The target is Sex-regulated protein janus-B-like from Drosophila.

Target sequence: MCFVRLQTSLRIASNQILRCASQSPGKVLITTPKVAITDGSLNYLLVSIYIHGETLFARTLVRGHKDSHKSLFENFKNDMAEVGLCTKPLGGGMMEVNDKARTIKIKGACQTFGKADHYKAKEILKSFKKYENYKISVRS

Starting minibinder: GEEERRRRFARIMAMRRAFLAAPDTDQQIRNVADLFVDAMRKILGIHLSVDAELAELRRIKAQ

Predicted complex (target, then binder):
């Protein structure tokens, strides 16, 4: 029996959020890499992840793939939902990643989710060890 | 007011403690520090150093 009365649900929800933070959802939230992109021409998104009901501790991530922006988000959303995390799209664009030249070009917009803050995406990429020595540029 | 700020601070501290129960590596502890510093800034307008918070979390974890 998973349902409770409204007053009890509110108390259980608060305790459940704290338990989620200390258990699998919290561990996945903390361990999810801030960047996941591949070499080549990609669609990218800025996404927020958080424990359902607790947006104050959201993380902002960069995700990029050859798939459409919509597919990229839906696949990521489904993966996070399996482990008890909610997601929110923060906009998108395109990336040209050249691992041989160690360059990344960030540009464009996502029709579905709007234009991401490309300078936020650049900041996140530069803070990620793999890309700290890449030349990263933003083209409007 | 002041009561609401105290409740928000207590919630941030409780969430920090809960997240610390999860991490196994130094990078994961840094991720908790980042979340805490961001929450303190967004919710309470308090600007903390991530490096200082990281040092505090390492001390707490070592207990």
């Amino acid at each position: 029996m998973c349902f409770v009365r409204l007053q009890t649900s509110l108390r259980i929800a608060s305790n459940q959020i704290l338990r989620c933070a200390s258990q699998s959802p919290g561990k996945v939230l903390i361990t999810t890499p801030k960047v996941a992109i591949t070499d080549g021409s990609l669609n990218y998104l800025l996404v927020s992840i958080y424990i359902h009901g607790e947006t104050l501790f959201a993380r902002t991530l960069v995700r990029g793939h050859k798939d459409s922006h919509k597919s990229l988000f839906e696949n990521f959303k489904n993966d996070m939902a399996e482990v008890g995390l909610c997601t929110k799209p923060l906009g998108g664009g395109m990336m040209e990643v050249n691992d041989k030249a160690r360059t990344i070009k960030i540009k464009g917009a996502c029709q579905t989710f709007g234009k991401a803050d490309h300078y936020k995406a650049k900041e996140i990429l530069k803070s990620f060890k793999k890309y700290e020595n890449y030349k990263i540029s933003v083209r409007s | 007011g002041e009561e609401e700020r105290r409740r928000r601070f207590a919630r941030i501290m409780a969430m920090r403690r809960a997240f610390l129960a999860a991490p196994d590596t130094d990078q994961q502890i840094r991720n908790v520090a980042d979340l805490f510093v961001d929450a303190m800034r967004k919710i309470l307008g308090i600007h903390l150093s991530v490096d200082a918070e990281l040092a505090e979390l390492r001390r707490i974890k070592a207990q």

All structures and binding outcomes described here come from computation rather than experiment.

## Variant 1: A18->R/F19->L

In the binder's first helix, A18 touches target L18 and A21, while F19 lies in a hydrophobic patch of target A21, G26, L29, I30, I51 and F57. The pair is predicted to weaken binding. Arginine reaches target I51, but leucine keeps only G26 and L29. Thinner coverage of the patch may contribute.

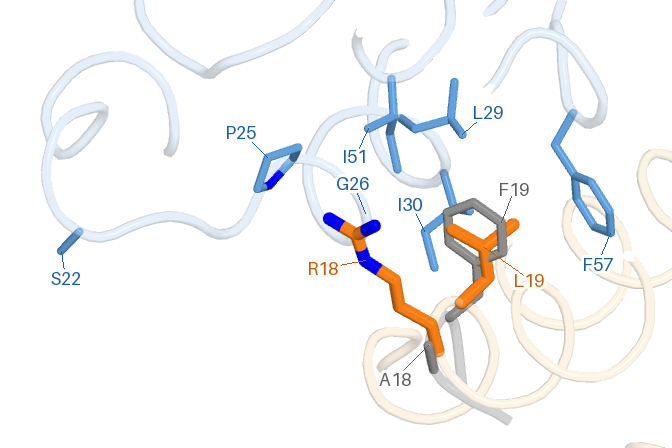
F19->L/A18->R near target G26, L29, I51 and F57, with old side chains gray, new ones orange and target residues blue. The close-ups each come from a single predicted structure, whose polar contacts are dashed; some don't hold up in repeat predictions, and the text doesn't count them.

## Variant 2: A18->R/A39->I

Binder A18 meets target L18 and A21; A39, in the second helix, rests against target F57. Predicted affinity decreases sharply, and no reliable binding geometry emerges. Either larger side chain could crowd a close approach to the target.

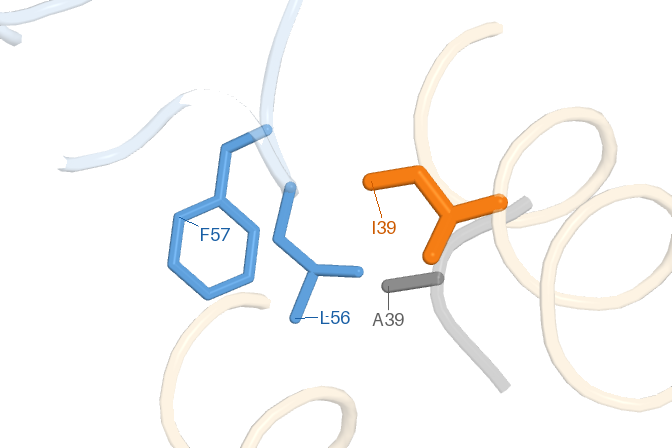
A39->I beside target L56 and F57.

## Variant 3: D34->E

Binder D34, in the second helix, has no stable partner on the target. Lengthening it is expected to enhance affinity, and this variant becomes the incumbent. Glutamate forms a salt bridge with target K34, probably because its extra methylene brings the same negative charge within reach.

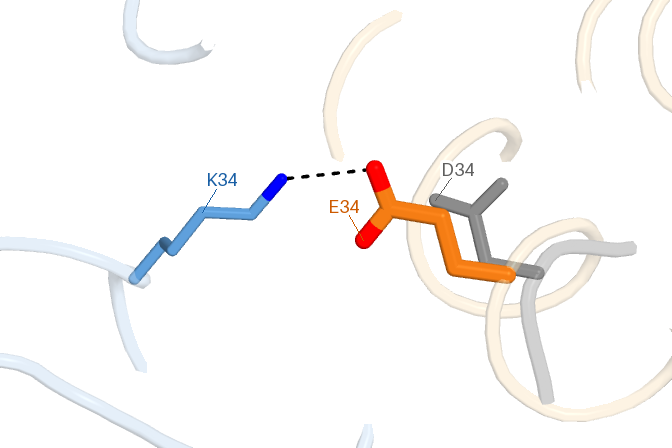
D34->E beside target K34.

## Variant 4: N31->Q/V32->L

Binder N31 hydrogen-bonds to target R59 and the backbone of target I30, a residue that binder V32 also touches. The mutations are predicted to be very damaging. Both new residues touch I30 and the R59 bond survives, but the backbone bond disappears. Longer side chains may spoil the spacing that bond requires.

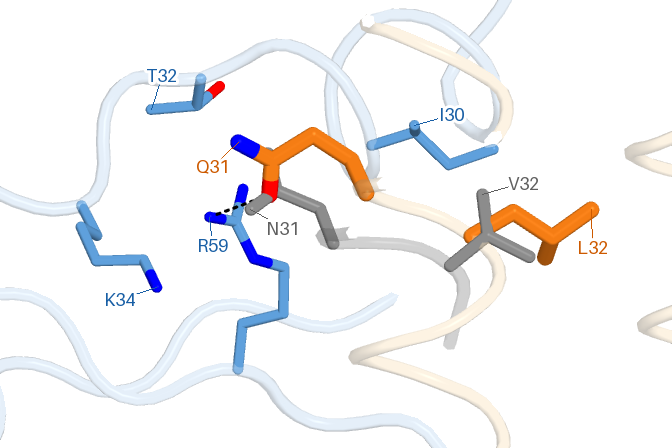
N31->Q/V32->L near target I30 and R59.

## Variant 5: F19->S/E34->Q/L35->W/A39->W

Binder F19 covers the hydrophobic patch, E34 pairs with target K34, L35 touches target F57, A58 and R59, and A39 also meets F57. This set is expected to reduce affinity greatly. Its placement is uncertain, so lost packing, lost charge and tryptophan crowding are all just possibilities.

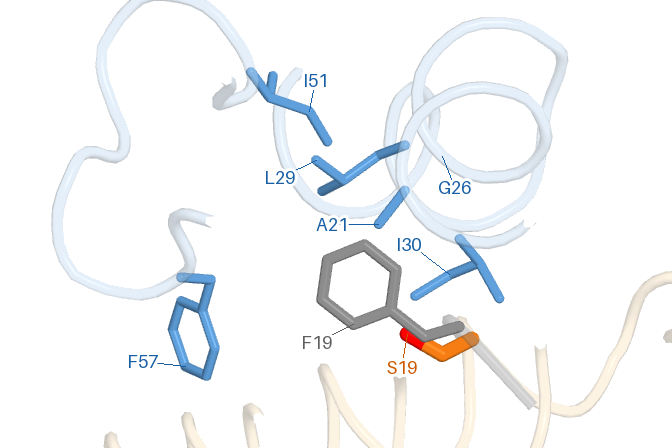
F19->S near target L29, I30 and F57, with the variant overlaid on the earlier pose.

## Variant 6: M15->I/A22->E/E34->N/I43->P

Binder M15 contacts target I17, L18, A21 and F57; binder A22, E34 and I43 meet target K27, K34 and L56, respectively. Predicted affinity decreases steeply, with no dependable model of the complex. Asparagine cannot form the salt bridge, and proline may distort the second helix.

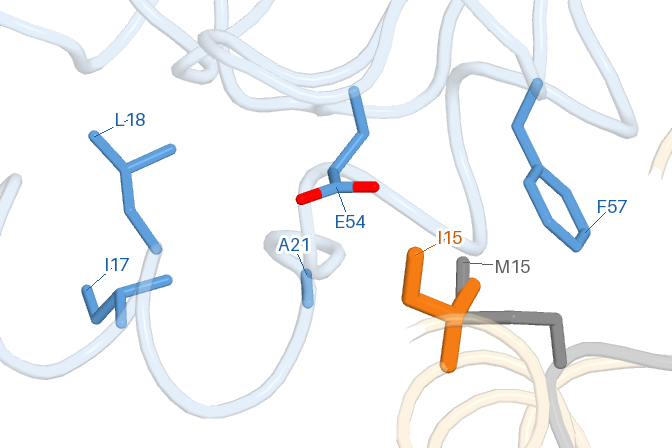
M15->I near target I17, L18, A21 and F57.

## Variant 7: A14->R/A22->L

Binder A14 grazes target L18, and A22 leans on target K27. The pair is predicted to strengthen binding, and both mutations join E34 in the incumbent. Leucine touches target G26 and K27 and makes a backbone hydrogen bond to K27, while arginine finds no lasting partner. Binder Q28 also bonds to K27, and M15 trades target I17, L18 and A21 for E54. The contacts suggest a better fit around K27, though neither mutation is tested alone.

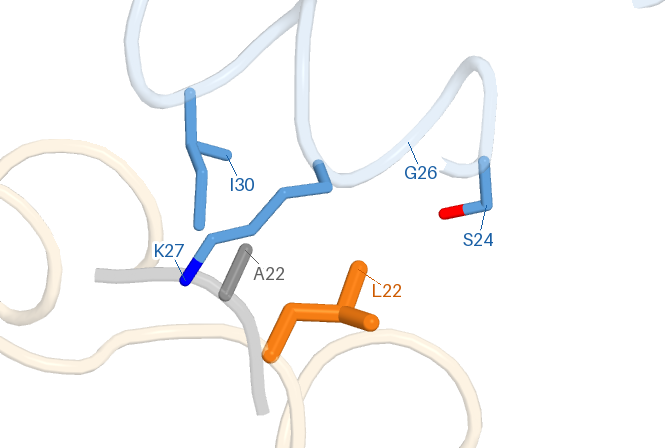
A22->L beside target G26 and K27.

## Variant 8: F19->L

Binder F19 now spans target G26, L29, I30, I51 and F57. Leucine alone is expected to reduce affinity. It retains only G26 and F57, suggesting that the aromatic ring covers this patch better in the incumbent.

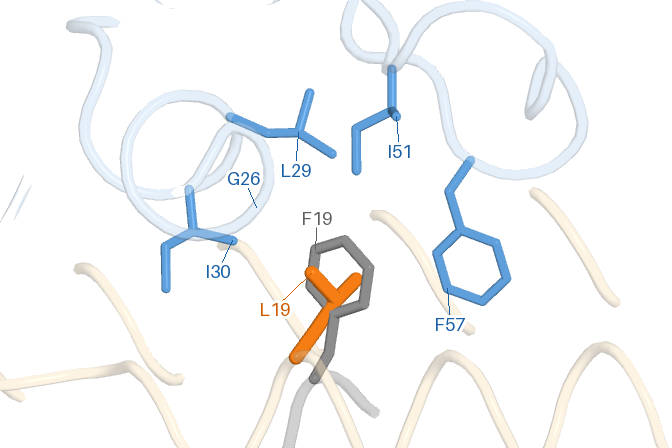
F19->L among target G26, L29, I30, I51 and F57.

## Variant 9: L22->W/D24->P/V32->Y/L35->W

Binder L22 and D24 engage target K27, the latter through a salt bridge. Binder V32 touches target I30, and L35 sits among target L29, F57, A58 and R59. The combination is predicted to weaken binding severely and yields no trustworthy pose. Three added aromatics may overfill the interface, and proline removes a paired charge.

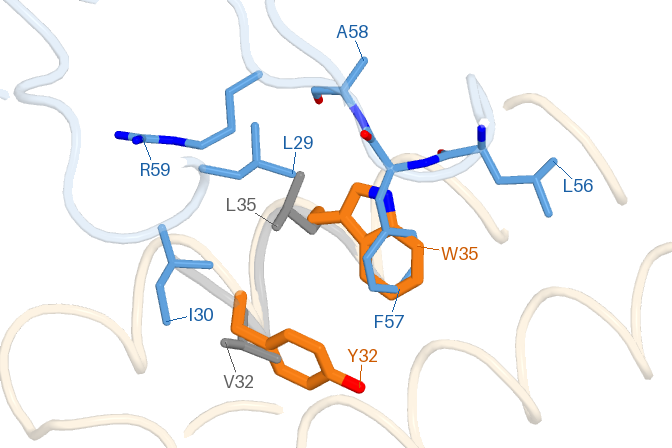
L35->W/V32->Y near target I30, F57 and R59, with the variant overlaid on the earlier pose.

## Variant 10: F19->I

Binder F19 stretches across the patch from target G26 to F57. With isoleucine, predicted affinity decreases greatly. Only the F57 contact remains at this position; branching close to the backbone probably suits the site less well than leucine's shape.

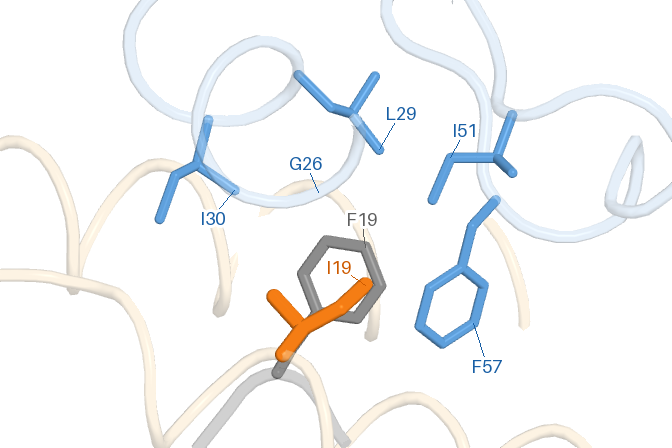
F19->I among target G26, L29, I30, I51 and F57.

## Variant 11: R11->H/F19->L

Binder R11, in the first helix, forms a salt bridge with target E54 and touches target L56, while F19 occupies the patch. The pair is predicted to be damaging. Histidine hydrogen-bonds to E54, and leucine reaches only target F57. Losses of both charge pairing and packing may matter.

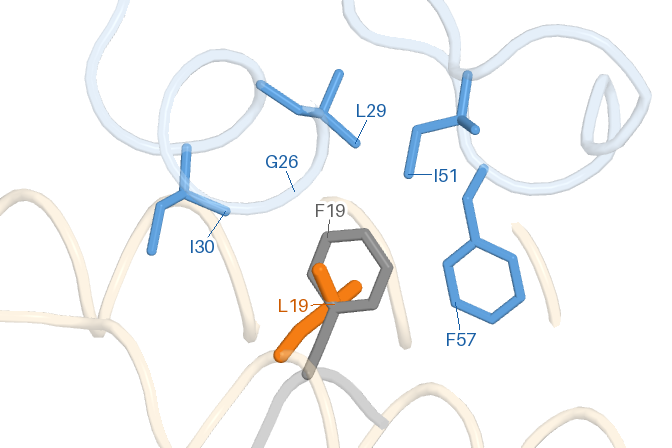
F19->L near target L29, I30 and F57.

## Variant 12: R11->F/F19->Y/L22->M/D24->N

Binder R11 and D24 pair with target E54 and K27, F19 covers the patch, and L22 meets target G26 and K27. The set is expected to reduce affinity substantially. Tyrosine preserves most ring contacts, and phenylalanine reaches target S14, L18 and E54. However, both salt bridges and the backbone bond at position 22 vanish, a loss the new packing apparently cannot offset.

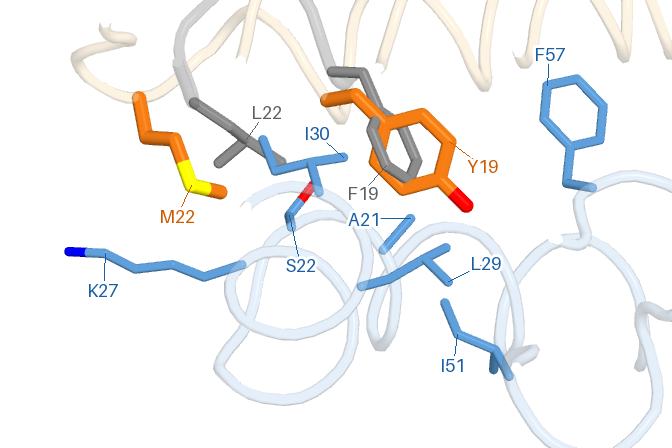
F19->Y/L22->M near target S22, K27 and F57, with the old binder overlaid on the new pose.

## Variant 13: M15->I

Binder M15 lies against target E54 and F57. This single mutation is predicted to weaken binding markedly. Isoleucine touches target I17 and F57, while binder R11, Q28 and N31 lose contacts with target L56, K27 and I30, respectively, although N31 gains R59. Replacing flexible methionine with a stiffer, branched residue may shift how the binder sits.

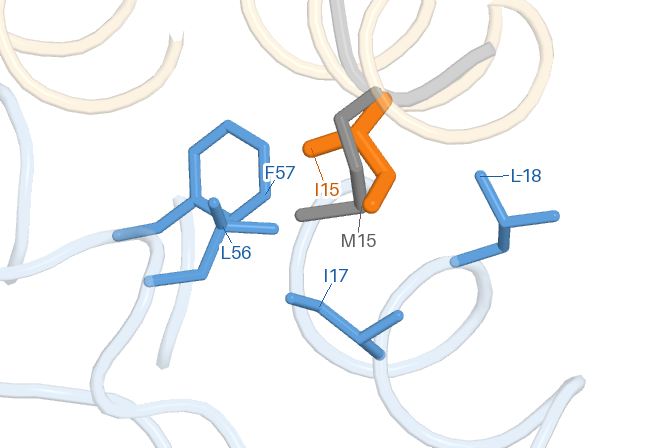
M15->I near target I17 and F57, with the old binder overlaid on the new pose.

## Variant 14: P23->Y/L35->Y

P23, in the binder's loop, touches target I30; binder L35 nestles among target L29, F57, A58 and R59. The tyrosines are predicted to be highly damaging, and the binding geometry is unresolved. As in variants 5 and 9, an aromatic at position 35 may be too large, though it is never tested alone.

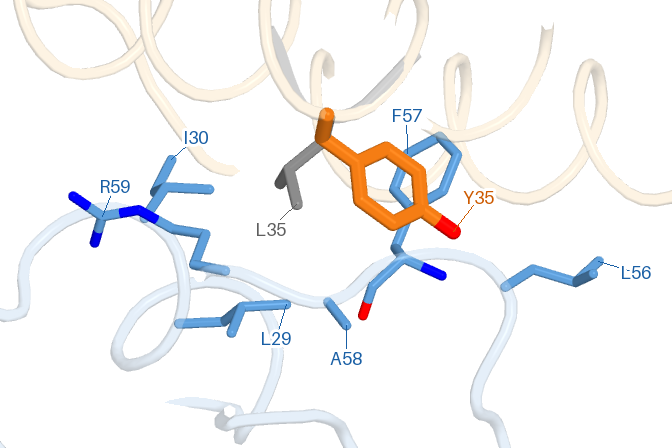
L35->Y near target L29, F57 and R59, with the variant overlaid on the earlier pose.

## Variant 15: L22->D

Binder L22 rests on target G26 and K27. Predicted affinity decreases sharply. Aspartate gains a salt bridge with K27, but the leucine's packing and backbone bond are lost, and binder F19 leaves target L29 and I51. Nonpolar contact seems more valuable here than an added charge pair.

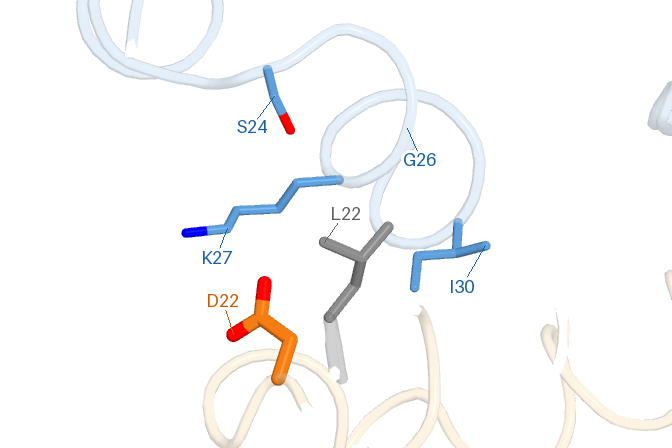
L22->D beside target G26 and K27.

## Variant 16: R8->T/R11->H/F19->L/I43->G

Binder R8 has no consistent partner, R11 engages target E54 and L56, F19 covers the patch, and I43 also touches L56. The set is predicted to be advantageous, and all four mutations enter the incumbent.

Histidine hydrogen-bonds to target E54, leucine meets target A21, G26 and F57, and threonine and glycine only skim L56. Binder I12 gains target L56 and F57, and R14 gains target L18. Since R11->H/F19->L fares worse in variant 11, the difference lies with R8->T, I43->G or both. Smaller side chains near L56 may let the binder settle differently.

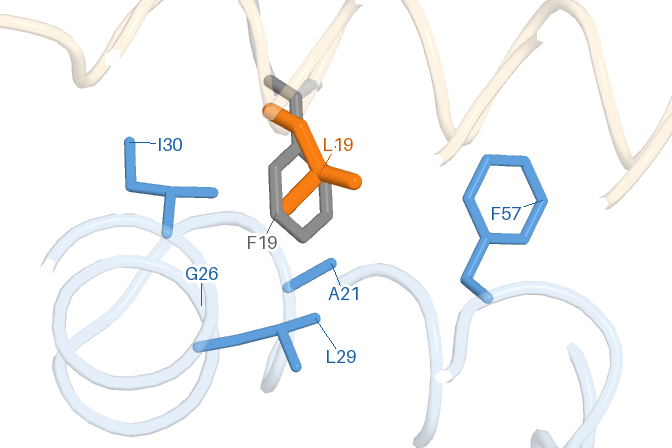
F19->L near target A21, G26 and F57, with the old binder overlaid on the new pose.

## Variant 17: L22->I/K42->V

Binder L22 touches target S22, G26 and K27. K42, in the binder's second helix, hydrogen-bonds to the backbone of target T55 and L56. The pair is expected to reduce affinity. Isoleucine meets target G26, K27 and I30, and valine still touches L56, but both positions lose their hydrogen bonds, a plausible cause.

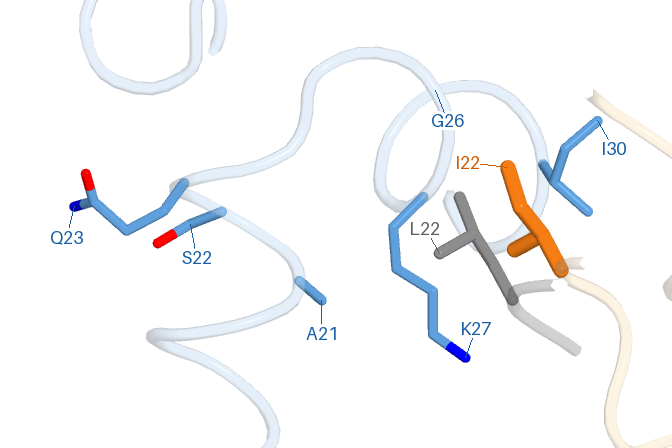
L22->I near target G26, K27 and I30.

## Variant 18: L19->N/Q28->D

Binder L19 contacts target A21, G26 and F57, and Q28 touches target T31. These mutations are predicted to weaken binding greatly. Aspartate meets target I30 and T31, but asparagine only brushes the patch, and binder R14 and M15 lose target L18. A polar amide is probably a poor match for this nonpolar surface.

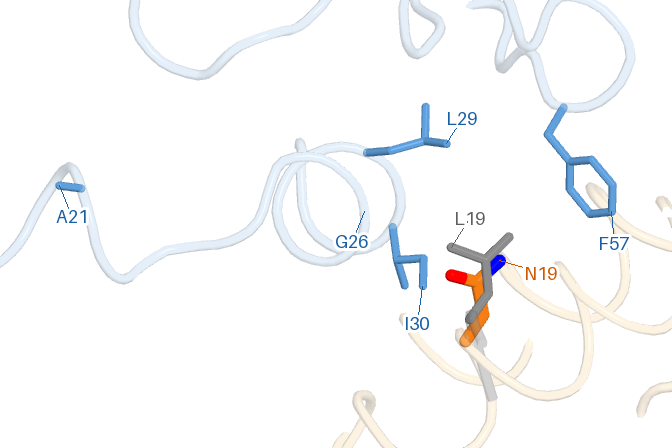
L19->N near target A21, G26 and F57.

## What the predictions favor

Variant 16 is the best design overall, with much higher predicted affinity than the start and a confidently modelled interface. It carries R8->T/R11->H/A14->R/F19->L/A22->L/D34->E/I43->G.

Final sequence: GEEERRRTFAHIMRMRRALLALPDTDQQIRNVAELFVDAMRKGLGIHLSVDAELAELRRIKAQ

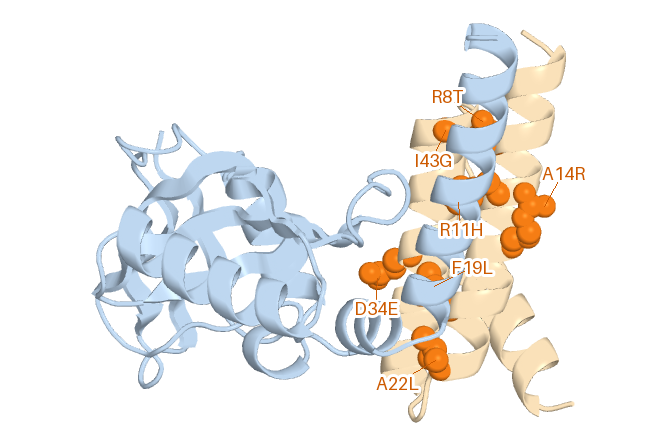
The final complex, with the target pale blue, the binder pale orange and side chains that differ from the start as orange spheres.

The predictions favor a nonpolar binder face, built from I12, M15, L19, L35 and A39, around target F57. Position 15 prefers methionine to isoleucine. Position 19 calls for a sizeable hydrophobic residue: phenylalanine outperforms leucine in direct comparison, and leucine succeeds only within the combination of variant 16. Leucine at binder position 22 suits target G26 and K27.

Around this core, the models favor glutamate at binder position 34 to reach target K34. The best design also pairs binder D24 with target K27, H11 with target E54, and N31 and K42 with the target backbone.

The predictions argue most directly against isoleucine at binder positions 15 and 19 and aspartate at 22. Evidence from combined mutations also discourages small polar residues at 19, larger side chains at 18, 31, 32, 35 and 39, and giving up the backbone hydrogen bonds.